Substitutions in a minibinder against an Imm26 family immunity protein

The target is an Imm26 family immunity protein from Streptosporangiaceae.

Target sequence: MLTKEGDVLLVPLAELRTCVCQVVRVMGSSFLLATFPTYLDSSTVPDLDEIELTNPVFLIETMNESVESERWRVIGNRIPSSNLPIPAFKVQVGLGGDYYIQNFRGEVGRKATSEEAQRLRPHKSFSPGLVEAALRAEQKFDVWLSAYDEMRADKGQVIDNVF

Starting binder sequence: MKEKFEIIETKDLIILTYDVEFAKSEKDIYLKKFKELVVKFIKLLISTSEGFAFYISKYEDEDNVYLALELIVYKLKEKR

A model of the two together, with the target as the first chain:
């Protein structure tokens, strides 16, 4: 079963700890996930109307398998904030060629500037297990890996409309 | 069709790259095969590994299609 845009998830990161996350965009069997700095230390379902679903820590593409297995539990649905920093990515055209901006759906836009090519990341998809590991590292349960820097919500912004 | 498969293993990472090149006239066959292979790798890794990331790129010139998969498996701490 595929997830839907706006689904609010409880994502496990440690024995009695979960993180509130949201499906921001759906791309077939993958989706963009926002993780928020809202952590729960019990199985109690929070009141959806009281949760802040803004200012995500991570905002990345991941796969649907943990939602399908119900390891990541859907607890409701809310319209994603229009202010979420939806990432753009870079793609290289040809061997040794120039970088172009790519949106989260894979559509290629204009040529990247030098600053954009240095700052933007390739359009990576991160496994659910790596997402959980990143959450543990953010909460200082595990060591921080350089891969987690690529998952931070503030890395994918472009100044102008590229599409 | 040309293909190149490489695995580099370090203490902390396994990096798999798979590159394939084929004529546009063969696209119906080899694009499907490539997609099926990627799905198989992802399904296997979900069942056997705690963490991985991947990147797929596609490029076409006048005559050929070029596909690349980069798959990075992180050797996370073993659960006990």
């Amino acid at each position: 079963m595929l997830t839907k845009e706006g689904d609010v998830l409880l994502v496990p990161l440690a024995e009695l700890r979960t993180c509130v996350c949201q499906v921001v965009r759906v791309m077939g069997s993958s989706f963009l996930l926002a993780t928020f700095p809202t952590y729960l230390d019990s199985s109690t379902v929070p009141d959806l109307d009281e949760i802040e679903l803004t200012n995500p820590v991570f905002l990345i593409e991941t796969m649907n398998e943990s939602v399908e297995s119900e390891r990541w539990r859907v607890i409701g649905n809310r319209i994603p904030s229009s202010n979420l920093p939806i990432p753009a990515f870079k793609v290289q055209v040809g061997l040794g060629g120039d970088y172009y901006i790519q949106n989260f759906r894979g559509e290629v836009g204009r040529k990247a500037t030098s600053e954009e090519a240095q700052r933007l990341r390739p359009h990576k998809s991160f496994s659910p297990g790596l997402v959980e590991a990143a959450l543990r590292a953010e909460q200082k349960f595990d060591v921080w890996l350089s891969a987690y820097d690529e998952m931070r919500a503030d890395k994918g912004q472009v100044i102008d409309n590229v599409f | 069709m040309k293909e190149k498969f490489e695995i580099i293993e370090t203490k902390d990472l396994i990096i798999l790259t798979y590159d394939v090149e084929f004529a546009k006239s063969e696209k119906d066959i080899y694009l499907k095969k490539f997609k099926e292979l990627v799905v198989k790798f992802i399904k296997l890794l979900i069942s056997t590994s705690e963490g991985f990331a991947f990147y797929i790129s596609k490029y076409e010139d006048e005559d050929n299609v070029y596909l690349a998969l980069e798959l990075i498996v992180y050797k996370l701490k073993e659960k006990r």

Every structure here is computed, and every verdict on binding is drawn from those models rather than measured.

Step 1. In the starting binder, strand residue Phe52 lies against the target's Met63 and Ser127, Tyr59 meets target Val93 and Gly94, and loop residue Leu76 makes only glancing contact. Should we expect tighter or looser binding after F52L/Y59F/L76V?

Prediction: Much looser. Leu52 keeps the backbone hydrogen bonds to target Ser127 but loses the packing, while Phe59 keeps its neighbours. The missing ring at 52 is the likeliest cause.

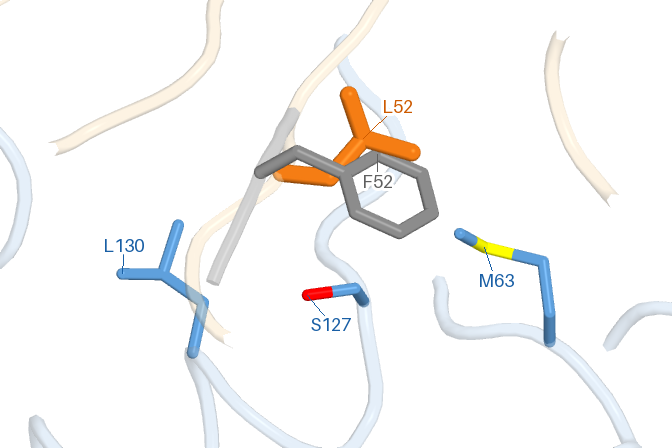
F52L beside target Met63, Ser127 and Leu130, with the old side chain gray, the new one orange and target residues blue. Each close-up shows one of several predicted models, with close polar atoms joined by dashes; the text counts only contacts that most of the models share.

Step 2. The binder's helix residue Ile42 only grazes target Met63 and Glu65. If it changes along with the same two aromatics, how does I42Y/F52M/Y59W stack up against the starting design?

Prediction: Behind it. Tyr42 gains packing and a hydrogen bond to target Glu65, but Met52 gives up contact with target Met63, a loss that may outweigh the gain.

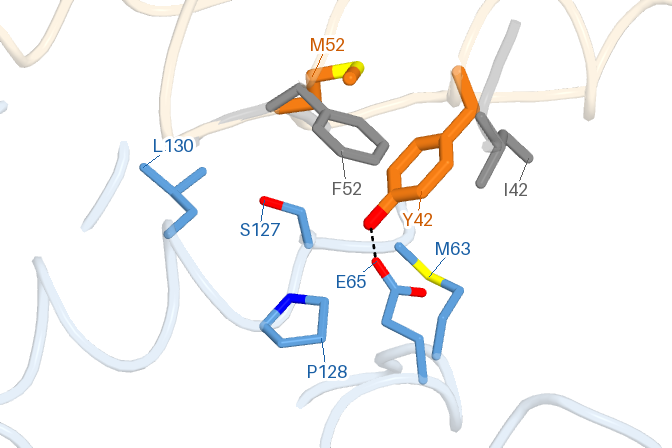
F52M and I42Y among target Met63, Glu65 and Ser127.

Step 3. The binder's helix residue Ile46 touches target Glu65, loop residue Gly51 skims target Leu130, and strand residue Phe54 rests on target Met63 and Ser125. Is I46L/G51A/F54V a gain, a loss or neutral for binding?

Prediction: A gain, and this becomes the current lead. Leu46 still meets target Glu65, and Val54 sheds its packing but keeps the backbone bond to target Ser125. Ala51 sets its methyl group against target Leu130, a plausible benefit, though no substitution is tested alone.

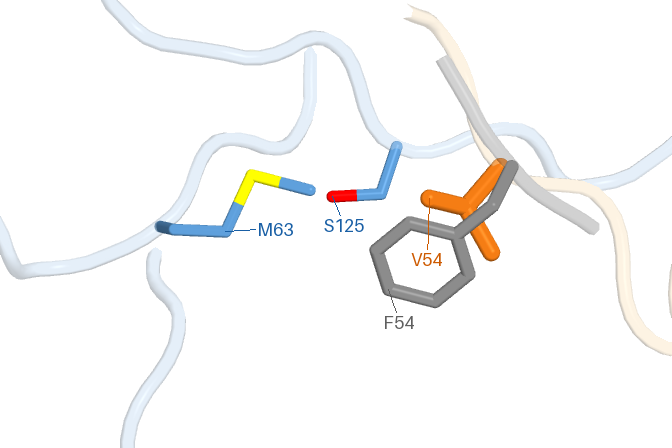
F54V beside target Met63 and Ser125.

Step 4. Binder Tyr59 now lies along target Val93 to Leu95, hydrogen bonding to the Leu95 backbone, and loop residue Lys79 sits near the like charge of target Arg136. What verdict would you give Y59N/K79Y?

Prediction: Neutral; binding is about flat. Asn59 hardly reaches the target, and Tyr79 has no lasting contact. Either both positions matter little, or relief of repulsion offsets the lost packing.

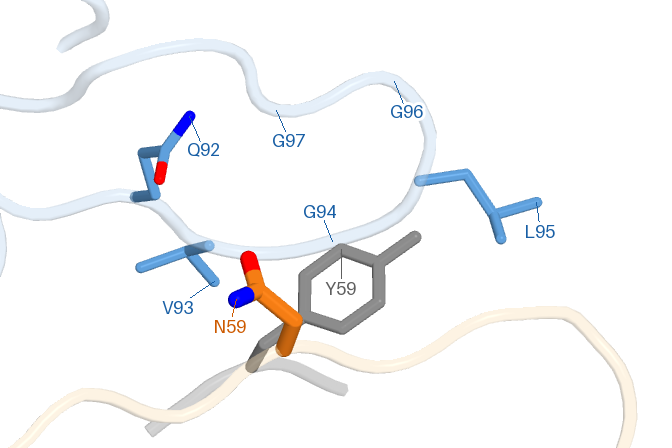
Y59N beside the target stretch from Gln92 to Gly97.

Step 5. Binder Val54 pairs its backbone with target Ser125, Ile56 has no stable partner, and Lys79 remains near target Arg136. Does V54D/I56S/K79Q bind more tightly than the current lead?

Prediction: No, less tightly. Asp54 even adds a hydrogen bond to target Ser125, while the other two stay clear. Stripping water from a carboxylate may cost more than that bond returns, or Ser56 may weaken the binder's strand.

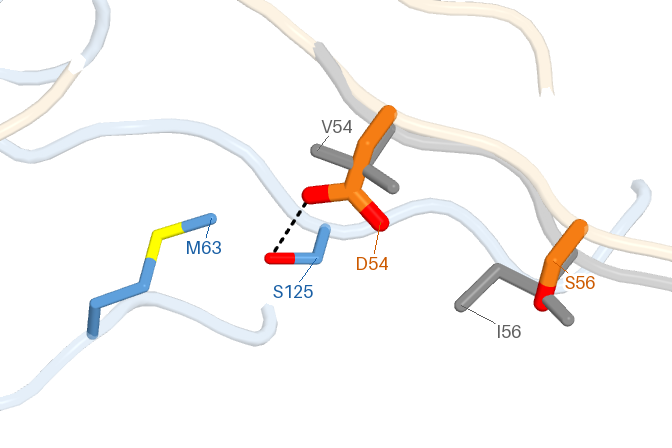
V54D and I56S with target Met63 and Ser125.

Step 6. The binder's strand residue Ala53 sits against target Phe126. Pair a change there with another at Lys79, near target Arg136: is binding tighter or looser after A53D/K79L?

Prediction: Much looser, and the binder cannot be placed reliably on the target. Since replacing Lys79 is tolerated in step 4, suspicion falls on putting a negative charge against an aromatic face.

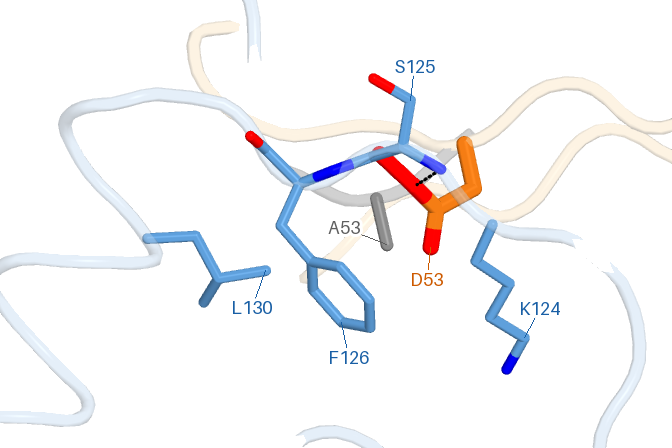
A53D with target Lys124, Ser125, Phe126 and Leu130.

Step 7. Binder Phe52 and Ala53 together cover target Met63, Ser127 and Phe126. How does F52Y/A53L compare with the current lead?

Prediction: Far behind it. Tyr52 retains its contacts and Leu53 reaches further, to target Lys124 and Leu130. Other contacts shift, with binder Leu46 leaving target Glu65 and binder Tyr59 leaving target Gly94 and Leu95. The new pair may make the whole binder sit differently.

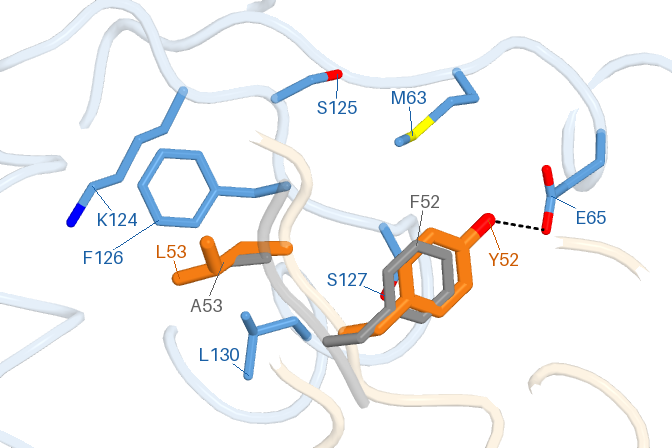
F52Y and A53L among target Met63, Lys124, Phe126, Ser127 and Leu130.

Step 8. While binder Phe52 presses on target Met63, Glu60 merely brushes target Gly94 and Leu95, and Leu76 grazes target Ala133, Leu145 and Tyr148. Would you label F52V/E60D/L76P a gain, a loss or neutral?

Prediction: A large loss. There is no dependable model of the complex to read contacts from. Removing the ring is a reasonable suspect, though proline could also distort the binder's loop.

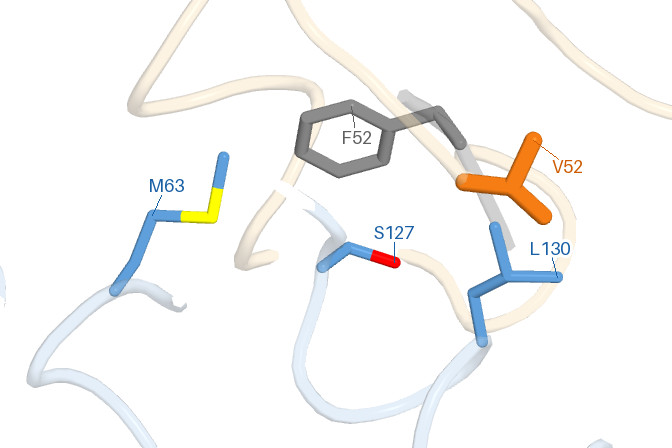
F52V laid onto the current lead's pose, with target Met63, Ser127 and Leu130.

Step 9. Binder Ala53 touches target Phe126, and Ser57, further along the strand, has no steady partner. What is your verdict on A53Q/S57Q?

Prediction: Favourable; binding goes up, and both substitutions join the current lead. Gln53 stays on target Phe126, Gln57 hydrogen bonds to the backbone of target Gln92, and binder Tyr55 picks up target His123. Glutamine's length probably bridges a gap that serine cannot, but the credit belongs to the pair.

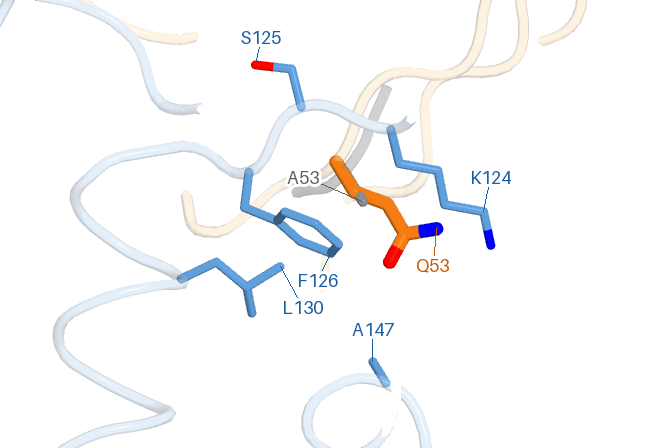
A53Q with target Lys124, Phe126, Leu130 and Ala147.

Step 10. Binder Tyr55 spreads over target Pro122, His123 and Lys124, while Lys58 just reaches target Gln92. Does Y55Q/K58S bind more tightly than the current lead?

Prediction: No, about as tightly. Gln55 keeps only target Lys124, and Ser58 remains marginal. The broad contact of this ring appears dispensable.

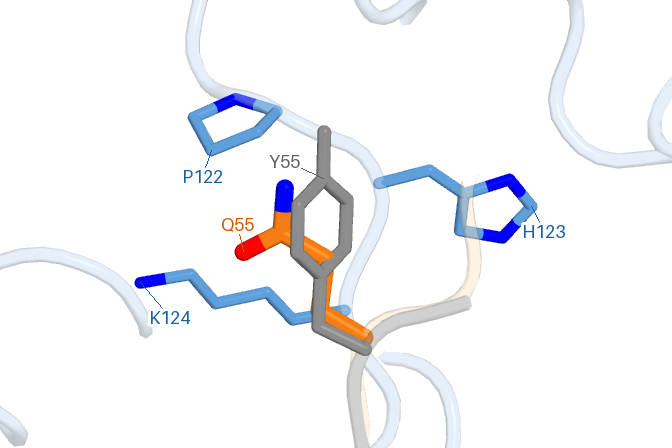
Y55Q beside target Pro122, His123 and Lys124.

Step 11. Binder Tyr74, on another strand, lies against target Leu130 and Ala147. Phe52 covers target Met63, and Tyr59 touches target Gly94. Tighter or looser after F52Y/Y59H/Y74F?

Prediction: Much looser. Tyr52 and Phe74 preserve their packing, His59 scarcely makes contact, and binder Leu46 comes away from target Met63 and Glu65. Leu46 also loses contact in step 7, suggesting that a hydroxyl at 52 displaces the binder's helix.

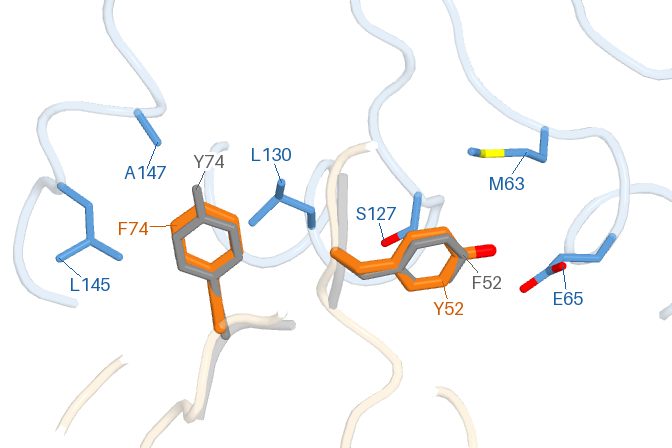
F52Y and Y74F with target Met63, Glu65, Ser127, Leu130 and Ala147.

Step 12. Binder Tyr74 rests on target Leu130 and Ala147, and Lys79 now has no regular contact. Where does Y74F/K79L stand against the current lead?

Prediction: Roughly level. Phe74 holds the same partners, and Leu79 only brushes target Leu145. The hydroxyl at 74 seems unnecessary, and the losses in steps 6 and 11 now point more firmly to their other substitutions.

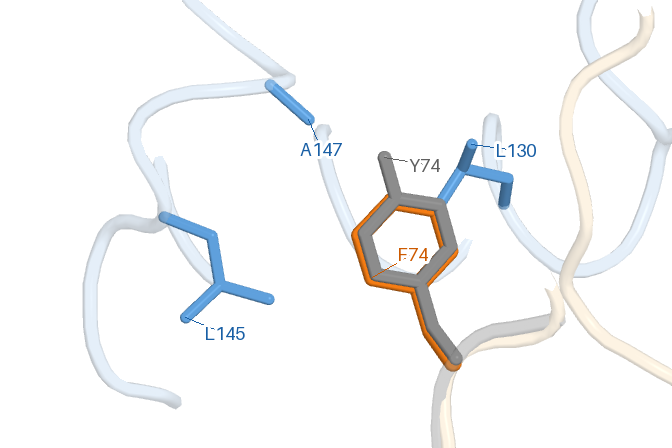
Y74F beside target Leu130, Leu145 and Ala147.

Step 13. Take binder Tyr74 again, along with Val54, backbone-paired to target Ser125, and Glu78, a loop residue without a partner. Is V54L/Y74K/E78N a gain, a loss or neutral?

Prediction: A large loss. Leu54 keeps the backbone bond. Lys74 forms a salt bridge with target Asp142 and touches Leu145, but abandons target Leu130 and Ala147. The charge pair is probably a poor exchange for covering that nonpolar patch.

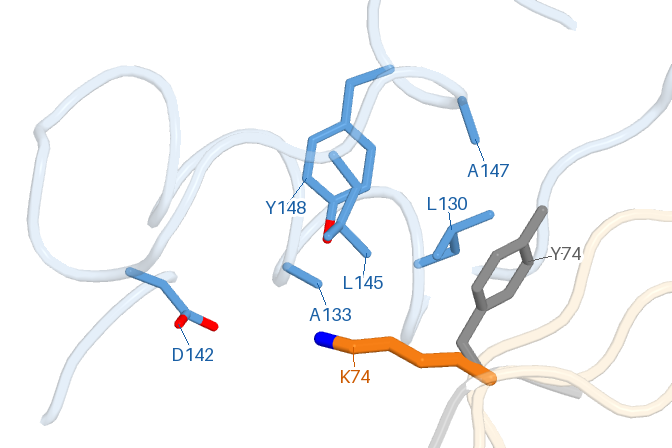
Y74K among target Leu130, Asp142, Leu145 and Ala147.

Step 14. Binder Tyr55 lies along target Pro122 to Lys124, and Tyr74 on target Leu130 and Ala147. How would you judge Y55N/Y74W?

Prediction: Strongly unfavourable; binding goes down. Asn55 trades its packing for a hydrogen bond to the backbone of target His123, and Trp74 adds target Leu145. Binder Glu50 gains backbone bonds to target Gly129 and Leu130, while Leu46 loses target Met63. The bigger ring may shift the binder, or asparagine may suit the strand poorly.

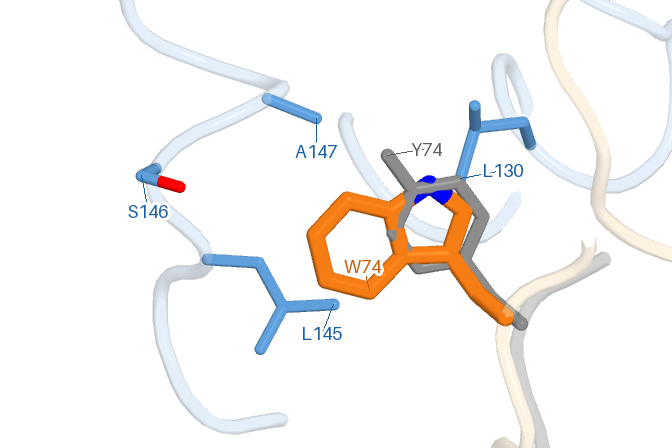
Y74W beside target Leu130, Leu145, Ser146 and Ala147.

Step 15. Binder Gln53 meets target Phe126, Tyr59 meets target Gly94, and Leu76 sits at the fringe near target Leu145. Does Q53M/Y59F/L76R hold the target more tightly than the current lead does?

Prediction: No, about as tightly. Met53 keeps target Phe126 and adds Lys124, Phe59 moves to target Gln92 and Leu95, and Arg76 has no lasting contact. Position 53 seems to accept a flexible, uncharged chain, polar or not.

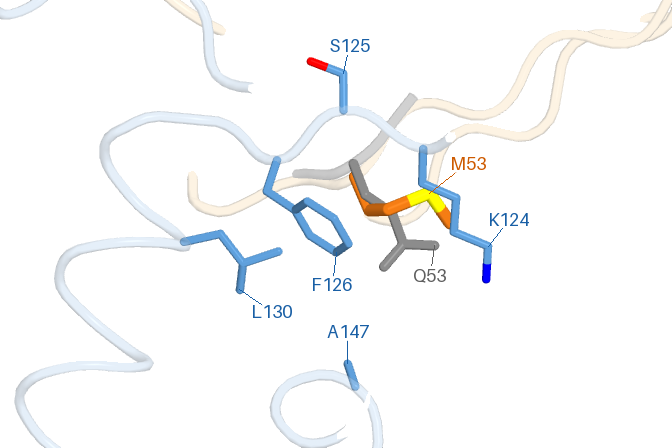
Q53M with target Lys124, Phe126 and Leu130.

Step 16. Binder Val54 holds target Ser125 through its backbone, Glu60 skims target Gly94, and Glu78 is unengaged. Is binding tighter or looser after V54F/E60S/E78D?

Prediction: Neither, really. The restored Phe54 again rests on target Met63 and Ser125, and the other two remain peripheral. The backbone pairing at 54 probably matters more than a ring there.

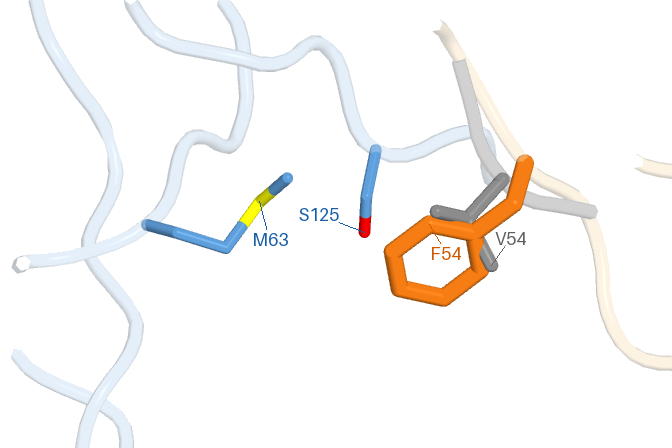
V54F beside target Met63 and Ser125.

Step 17. Binder Glu50 and Phe52 both hydrogen bond to target Ser127 through their backbones, Phe52 also covers target Met63, and Glu78 is free. How does E50M/F52V/E78F measure up to the current lead?

Prediction: Far behind it. The backbone bonds survive and Phe78 gains contact with target Arg136, but Val52 loses the ring's packing. As with leucine and methionine there, backbone pairing alone looks insufficient.

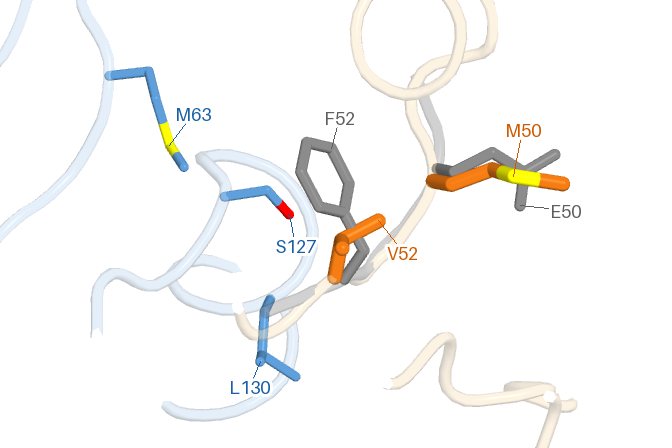
F52V and E50M with target Met63, Ser127 and Leu130.

Step 18. Binder Leu46 nestles among target Met63, Glu65 and Pro128, Lys58 grazes target Gln92, and loop residue Asp61 has no steady contact. Would you call L46Q/K58R/D61S a gain, a loss or neutral?

Prediction: A loss. Gln46 retains only target Glu65, and neither Arg58 nor Ser61 engages. A polar amide is likely a poor match for the target's nonpolar Met63 and Pro128.

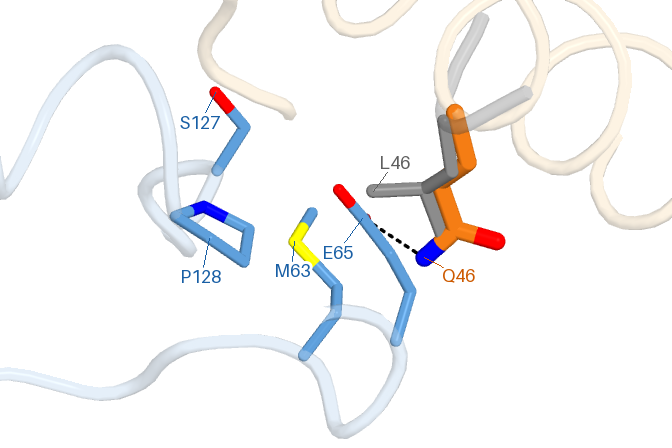
L46Q among target Met63, Glu65, Ser127 and Pro128.

The best design overall comes from step 9 and carries I46L/G51A/A53Q/F54V/S57Q. It is predicted to bind better than the start, and its interface is modelled with confidence.

Final binder sequence: MKEKFEIIETKDLIILTYDVEFAKSEKDIYLKKFKELVVKFIKLLLSTSEAFQVYIQKYEDEDNVYLALELIVYKLKEKR

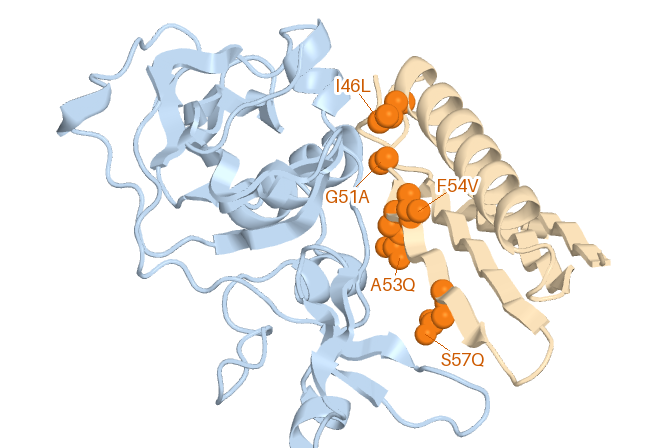
The final complex, with the target pale blue, the binder pale orange and side chains that differ from the start as orange spheres.

What does this target want from a binder? With substitutions always arriving in groups, each position's role is an inference, but the predictions favour a strand that pairs its backbone with target Ser125 and Ser127 and sets Phe52 against target Met63. Around it they favour nonpolar cover: binder Leu46 on target Met63 and Pro128, Ala51 on target Leu130, and tyrosine or phenylalanine at 74 on target Leu130 and Ala147. Glutamine or methionine suits binder position 53 beside target Phe126, and Gln57 reaches the backbone of target Gln92. Valine and phenylalanine both serve at binder position 54, and 55, 59 and 79 allow some variation.

The predictions go against every variant that replaces binder Phe52, even with tyrosine. They also disfavour designs carrying aspartate or leucine at 53 or 54, glutamine at 46, asparagine at 55, or lysine or tryptophan at 74. In these models, an added hydrogen bond or salt bridge does not make up for losing the central nonpolar packing.